The target is cytidylate kinase from Methanosphaerula palustris: MRITISGPPGSGTTSLSKHLAAEHNLKLISAGEVFRQLAREKGMDLAAFGELAENDPSIDLMIDARQKQIATEQDDIIVEGRLSGRMVEQADLRIWLNAPLTCRVGRIAFRDSVTCEEEAMTLTREREASEAKRYMMYYQIDISDLSSYHLVLNTERWSVGQLGLIVNCAIAAVRD

The starting nanobody, numbered sequentially along its chain: EVQLVESGGGVVQPGGSLRLSCAASGFTIVLPIMYWYRQAAGIERELIASINPLGITKYVDSVKGRFTISRDNSENTMYLQMNSLRAEDTGLYYCTANRVIVVNKRHIALSYWGQGTLVTVSS

Structure prediction before any mutation:
């Protein structure tokens, strides 16, 4: 079983991914895990590797390539990432999580300890615009095109546990 | 220094096949978006095929099903397999790369072009 979970910042992809991985005994493959793997392979500590990544677009490309390689070589995985639904051709279920911008900004502000709502809104919009531009520059991919996803779920309306129930229904349908 | 060198062009009869190569140096060929263009005499250059870092390919309708773009990381080379060639496929074929670099924390796309390889389809 191969599942991809993607969404904009603050949409709850990490929480749902961890919930489903634990419930179904699936291995979770995230950009953070791949980043740590690449740092170890290059013999660098995480701080030094982070500095390298800020100045070299090829690091982002290698993270995406490694996630694709792992997803191709392994089964019983969840691949969490913005492009995972586009890169994993053999995914059984492609999920996009969404929420209204105000909801997502609130989650990001709490997580990042940003106390000014206007600042959190500005930072979130800038981050999303920057990511969209990079995906277009690197891949010629319009990240707003959701046509390849099998489920699009609103994470403001549903708790993590309720999202798990909905996805479990989809998993049962795929296995049927 | 970044260089792209095309090869494999030649004279072929209609219905024939050719395989073009684009050897890259100065960067790893799987990292940028790579393209094939062609230019017939007196006509603007036409984008005919592309492959992105994830391996996703796109083709113009006139070559779909006849041309296949691919790459080989171990050879640092991109290929264009051209089958069922027609007279209208005659032209100068270029490979290009769009590399992204970071300058002063800004992402900038730079385009690199090869010199071209000539394909002539004649009866």
């Amino acid at each position: 079983m191969r599942i991809t979970i993607s969404g904009p910042p603050g949409s709850g992809t990490t929480s749902l991914s961890k919930h489903l991985a634990a419930e179904h005994n699936l291995k979770l493959i995230s950009a953070g895990e791949v980043f740590r793997q690449l740092a170890r392979e290059k013999g660098m500590d995480l701080a030094a590797f982070g500095e390298l990544a800020e100045n070299d677009p090829s690091i982002d490309l290698m993270i995406d390539a490694r996630q694709k390689q792992i997803a191709t070589e392994q089964d019983d995985i969840i691949v969490e990432g913005r492009l995972s639904g586009r890169m994993v051709e053999q995914a059984d279920l492609r999920i996009w999580l969404n929420a209204p911008l105000t909801c997502r900004v609130g989650r990001i502000a709490f997580r990042d300890s940003v106390t000014c709502e206007e600042e959190a809104m500005t930072l979130t919009r800038e981050r999303e615009a920057s990511e969209a531009k990079r995906y277009m520059m690197y891949y010629q991919i319009d990240i707003s095109d959701l046509s390849s996803y099998h489920l699009v779920l609103n994470t403001e309306r549903w708790s993590v546990g309720q999202l798990g129930l909905i996805v479990n229904c989809a998993i049962a349908a795929v296995r049927d | 220094e970044v260089q792209l060198v095309e090869s494999g062009g030649g004279v072929v009869q209609p219905g024939g096949s050719l395989r073009l190569s684009c050897a890259a140096s100065g960067f790893t060929i799987v990292l940028p978006i790579m393209y094939w263009y062609r230019q017939a005499a007196g006509i603007e250059r036409e984008l005919i095929a592309s492959i992105n870092p994830l391996g996703i390919t796109k083709y113009v309708d006139s070559v779909k099903g006849r041309f296949t773009i691919s790459r080989d990381n171990s050879e640092n080379t991109m290929y264009l397999q051209m089958n069922s060639l027609r007279a209208e496929d005659t032209g100068l074929y270029y490979c290009t790369a769009n590399r992204v670099i970071v300058v002063n924390k800004r992402h900038i796309a730079l385009s690199y072009w090869g010199q071209g390889t000539l394909v002539t389809v004649s009866s």

All structures and outcomes here are computed predictions rather than measurements, so real binding may differ.

Is binding increased, decreased or unchanged when the nanobody swaps L to N at position 31, P to A at 32 and V to I at 103?

Result: Predicted binding is decreased, so the starting design remains the reference, the best so far. In CDR1, L31 rests against target L61. N31 keeps that neighbour and adds target S58, but a polar amide is probably a poorer partner for leucine. Positions 32 and 103 make no steady contact, though losing proline could loosen CDR1.

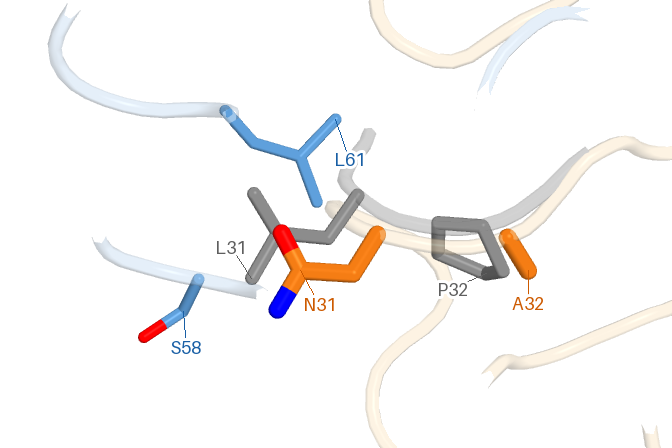
L to N at 31 and P to A at 32 near target S58 and L61, with old side chains gray, new ones orange and target residues blue. Dashes in these pictures mark polar contacts in a single prediction; the text follows the consensus of the predictions, so the two can differ.

Would swapping I to Q at position 33, L to Y at 54 and V to W at 102 damage the interface?

Result: Yes, predicted binding suffers badly, and the candidate cannot be placed reliably. In the reference, I33 meets target Y138, Y139 and Q140, L54 meets target M87 and Y139, and V102 meets target N55 and P57. Added polarity or bulk may disrupt these fits.

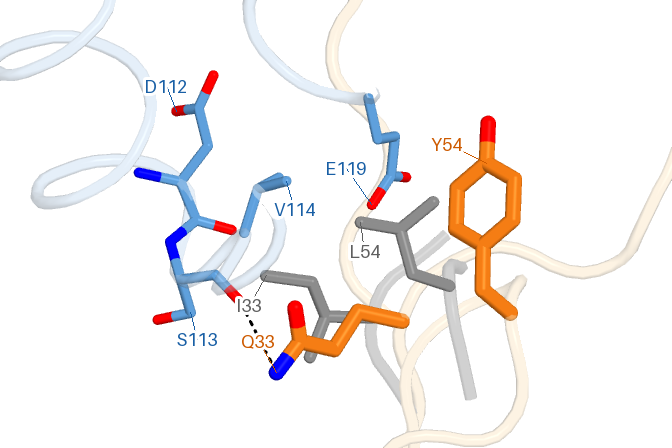
I to Q at 33 and L to Y at 54, overlaid, with target D112, S113, V114 and E119.

Can a candidate with H to R at position 107, I to V at 108 and S to D at 111 out-bind the reference?

Result: Yes, it is predicted to, and it becomes the reference. In CDR3, R107 keeps histidine's hydrogen bond to target Y138 and its packing against R134 and M137. It adds a salt bridge with target D60 and hydrogen bonds to the backbone of A53 and E54, plausibly outweighing the nearby positive charge of R134. Binder position 108 still only grazes target M137, and 111 makes no steady contact.

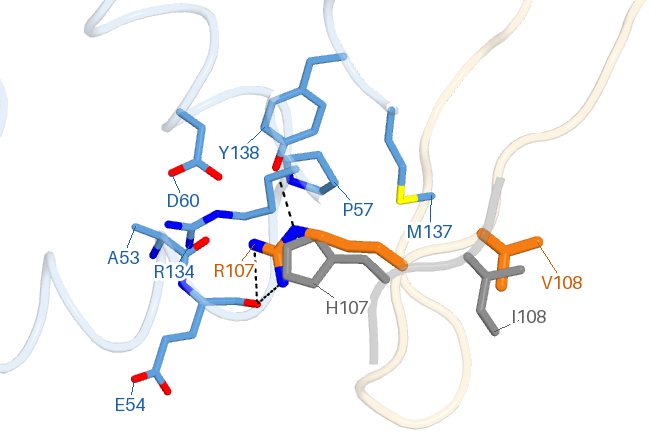
H to R at 107 and I to V at 108, with target A53, E54, D60, R134, M137 and Y138.

Is it neutral for binding to swap T to S at position 28, R to E at 106 and V to I at 108?

Result: No, it is predicted to be very detrimental, leaving no dependable binding arrangement. Binder T28 has no steady contact, V108 only brushes target M137, and R106 sits near the like-charged target K133. Reversing that charge might seem helpful, so these contacts do not explain the loss.

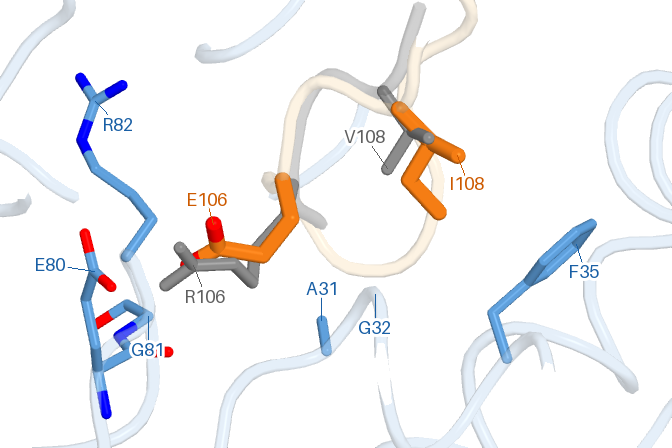
R to E at 106 and V to I at 108, overlaid, with target A31, F35, E80 and R82.

Does swapping T to S at position 28, I to H at 29 and R to E at 106 improve or worsen binding?

Result: It greatly worsens predicted binding. H29 gains a hydrogen bond to target S58, and I33 a backbone one to target Y138, but L31 and P53 lose target L61. E106 has no steady partner. This candidate shares S28 and E106 with the previous one, casting suspicion on that pair.

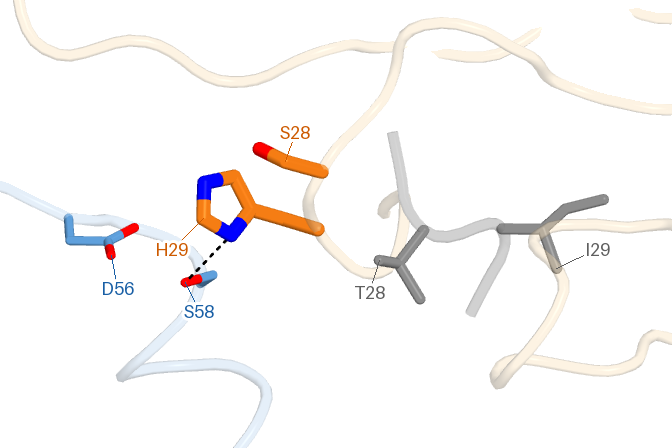
I to H at 29 and T to S at 28, overlaid, with target D56 and S58.

How would you classify binding after N to Y at position 52, G to Y at 55 and R to E at 107: increased, decreased or unchanged?

Result: Sharply decreased in the prediction, with no trustworthy placement. In CDR2, N52 hydrogen-bonds to the backbone of target Y139 and G55 skims target K68, where tyrosines may not fit. Glutamate at 107 would also be expected to repel target D60.

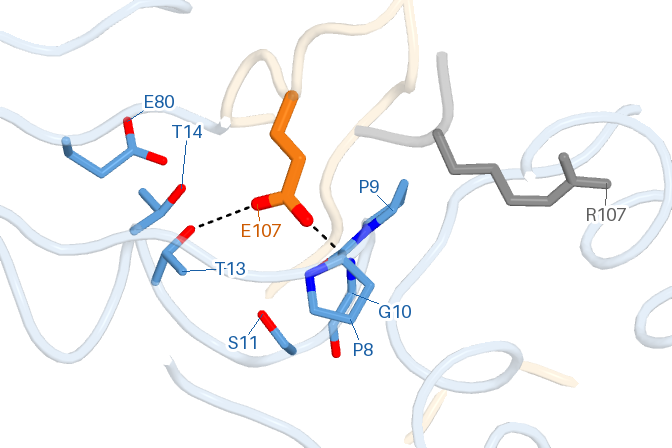
R to E at 107, overlaid, with target P9, S11, T13, T14 and E80.

Can you tell whether P to I at position 53, I to E at 56 and V to I at 100 damage the interface?

Result: Yes, binding is expected to suffer. The binder shifts, and although E56 forms a salt bridge with target R86, it also approaches the negative target D145. I53 loses target Y138 and Y139, I100 loses target P57 and M137, and N52 loses its hydrogen bond. One new charge pair apparently cannot repay the disturbed fit.

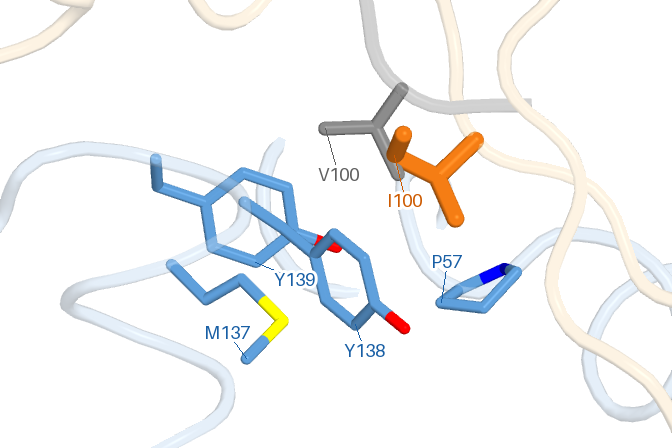
V to I at 100, with target P57, M137, Y138 and Y139.

Can the candidate with I to H at position 29, G to D at 55 and V to I at 103 out-bind the reference?

Result: Yes, in the prediction it can, and all three swaps carry forward. H29 lies against target M62, whereas I29 had no steady partner. D55 only skims target K68, and I103 has no steady contact. Binder V30, L54 and I56 gain target L61, D64 and R86 respectively, while L31 and I33 lose some packing. The benefit may come from this overall resettling.

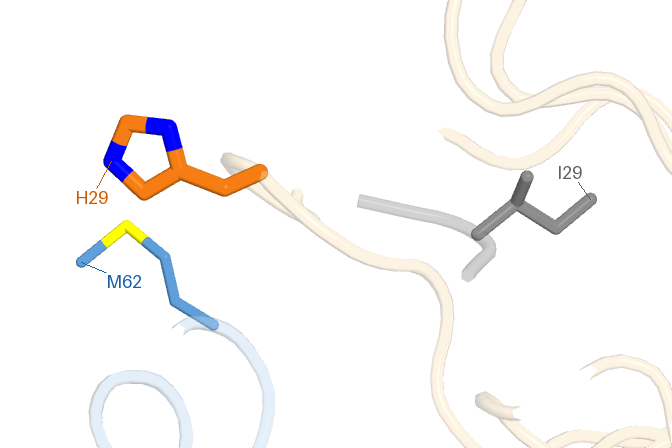
I to H at 29, overlaid, with target M62.

Are T to S at position 28, I to T at 101 and V to I at 108 neutral as far as binding goes?

Result: No, together they are computed to be slightly detrimental. S28 gains a hydrogen bond to target S58, while positions 101 and 108 stay marginal. Elsewhere, I56 leaves target R86 and binder K58 loses its hydrogen bond to the backbone of target Q140, which may explain the small cost.

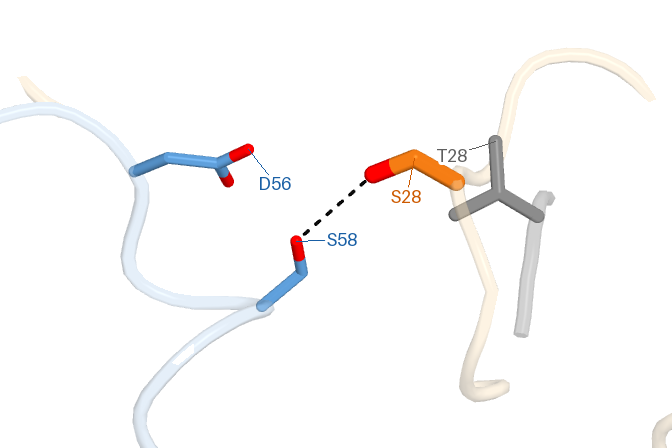
T to S at 28, with target D56 and S58.

Do N to Y at position 52, N to I at 98 and I to F at 101 improve or worsen binding?

Result: They worsen modelled binding severely, and no convincing complex emerges. N98 and I101 only brush target M137 and P57, respectively. Both candidates with Y52 fare badly, suggesting that the small amide against target Y139 matters, though neither isolates that swap.

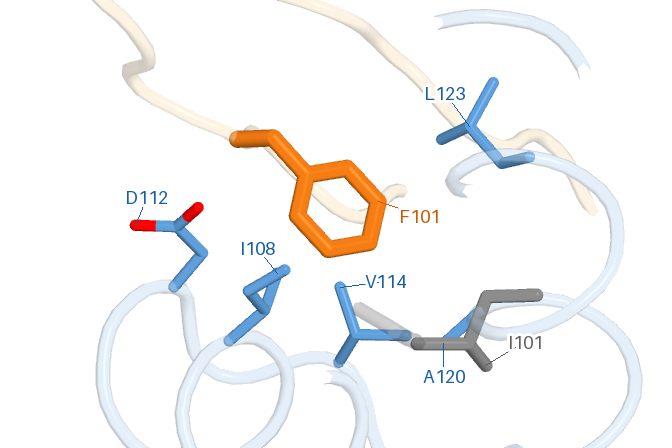
I to F at 101, overlaid, with target I108, D112, V114, A120 and L123.

Is binding increased, decreased or unchanged by R to Q at position 99, I to T at 101 and D to S at 111?

Result: Predicted binding is slightly increased, making this the reference. Positions 99 and 111 shed their charges without engaging the target, and T101 grazes target P57 as isoleucine did. The contacts offer no clear explanation.

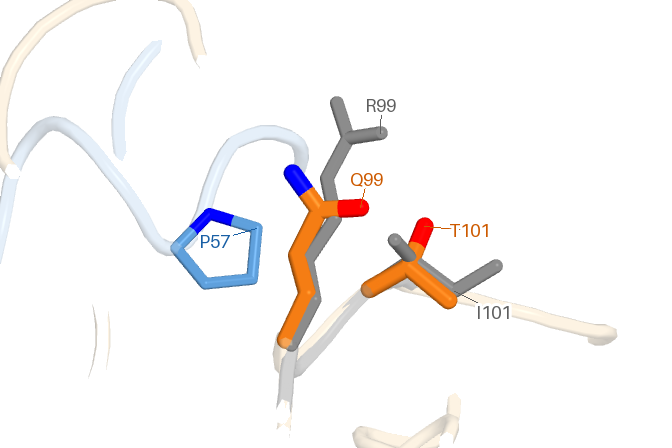
I to T at 101 and R to Q at 99, with target P57.

Would K to V at position 58, V to W at 100 and V to F at 108 damage the interface?

Result: Yes, predicted binding suffers heavily, and the binder's placement becomes uncertain. V100 nestles among target P57, M137 and Y138, where tryptophan is probably too large. F108 could add crowding, and valine cannot replace the side-chain hydrogen bond from K58 to target Q140.

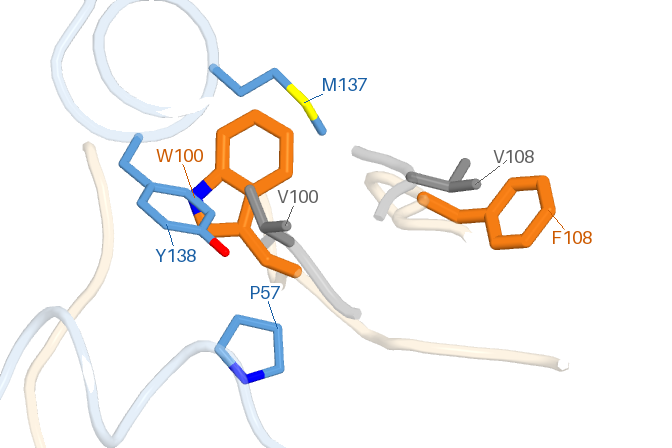
V to W at 100 and V to F at 108, with target P57, M137 and Y138.

Can a candidate carrying I to V at position 33, L to F at 54 and R to V at 107 out-bind the reference?

Result: No, it is predicted to fall far short. V33 keeps target Y139 and Q140, and F54 even adds target L83 and I141. But V107 retains only target M137, giving up arginine's salt bridge and hydrogen bonds, and K58 loses its bond too. These polar losses seem the likeliest cause.

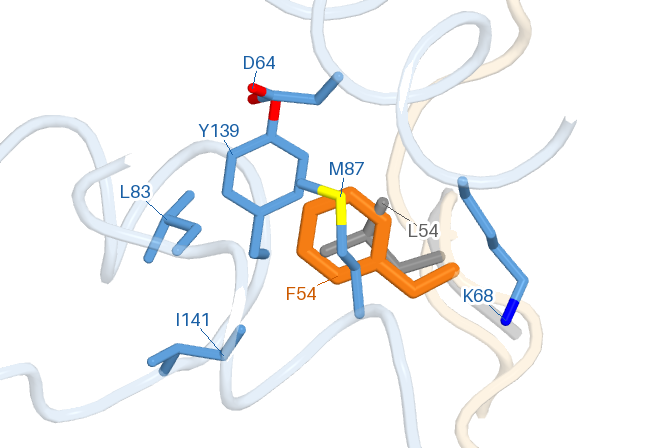
L to F at 54, with target D64, K68, L83, M87, Y139 and I141.

Is the combination of V to S at position 30, L to E at 31 and V to I at 108 neutral?

Result: No, it is modelled as detrimental. V30 covers target L61 and M62, whereas S30 meets target P57 and L61. E31 and I108 barely reach the target, and H29 loses target S58 and M62. A more polar CDR1 probably suits this hydrophobic patch less well.

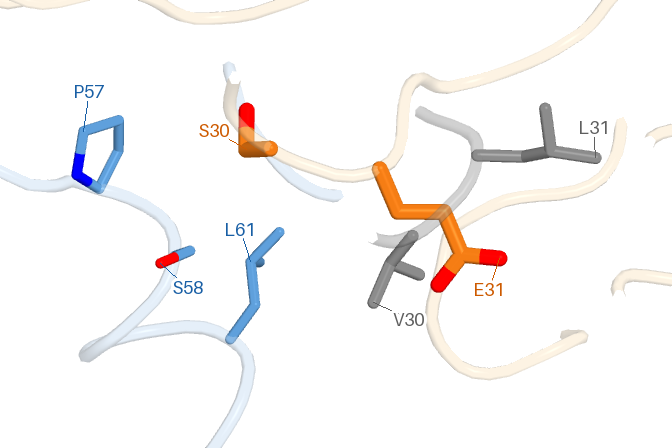
V to S at 30 and L to E at 31, overlaid, with target P57, S58 and L61.

Can you tell whether H to V at position 29, I to L at 56 and T to I at 101 improve or worsen binding?

Result: Neither; the prediction looks neutral, and the reference stays. V29 loses target S58 and M62, L56 only brushes target R86, and position 101 remains marginal. New packing of T28 against target S58 and I33 against target Y138 may compensate.

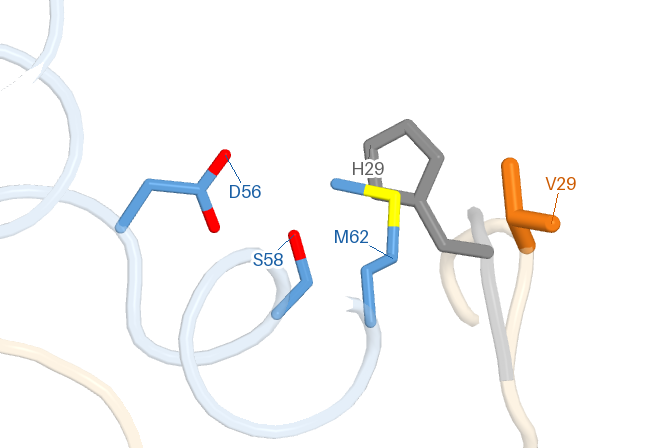
H to V at 29, with target D56, S58 and M62.

Do V to S at position 30, L to D at 31 and R to H at 107 leave binding increased, decreased or unchanged?

Result: Decreased, according to the prediction. S30 trades target L61 and M62 for P57 and S58, while D31 hardly reaches target L61. H107 keeps the hydrogen bond to target Y138 but loses the links to target D60 and A53. Both loops may contribute to the decline.

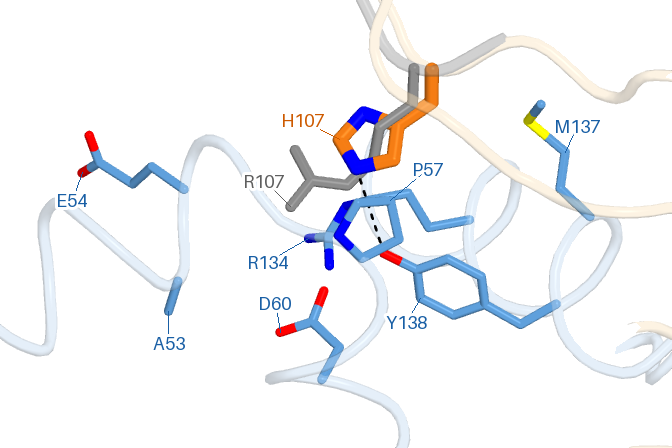
R to H at 107, with target A53, D60, R134, M137 and Y138.

The best design is the reference made by the swaps to Q99, T101 and S111. It also carries H29, D55, I103, R107 and V108, and is predicted to bind far better than the start, through a confidently modelled interface: EVQLVESGGGVVQPGGSLRLSCAASGFTHVLPIMYWYRQAAGIERELIASINPLDITKYVDSVKGRFTISRDNSENTMYLQMNSLRAEDTGLYYCTANQVTVINKRRVALSYWGQGTLVTVSS

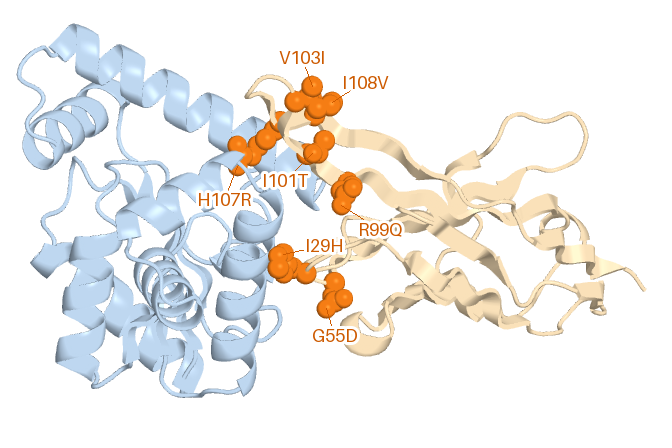
The final complex, with the target pale blue, the binder pale orange and side chains that differ from the start as orange spheres.

What, then, does this target want? The predictions favor arginine at binder position 107, long and positive enough to reach target D60, Y138 and the backbone of A53. They favor compact hydrophobic side chains along the target's helices: V30 against target L61 and M62, I33, P53 and L54 around target Y139, and V100 and V102 beside target P57. Binder N52 and K58 supply hydrogen bonds to the target backbone at Y139 and Q140, while positions 29, 56 and 101 appear to allow some variation.

The predictions disfavor bulky aromatics at binder positions 52, 100 and 102, polar or acidic replacements at 30 and 31, and glutamate at 106 or 107. Because the swaps come in groups, each of these preferences is an inference.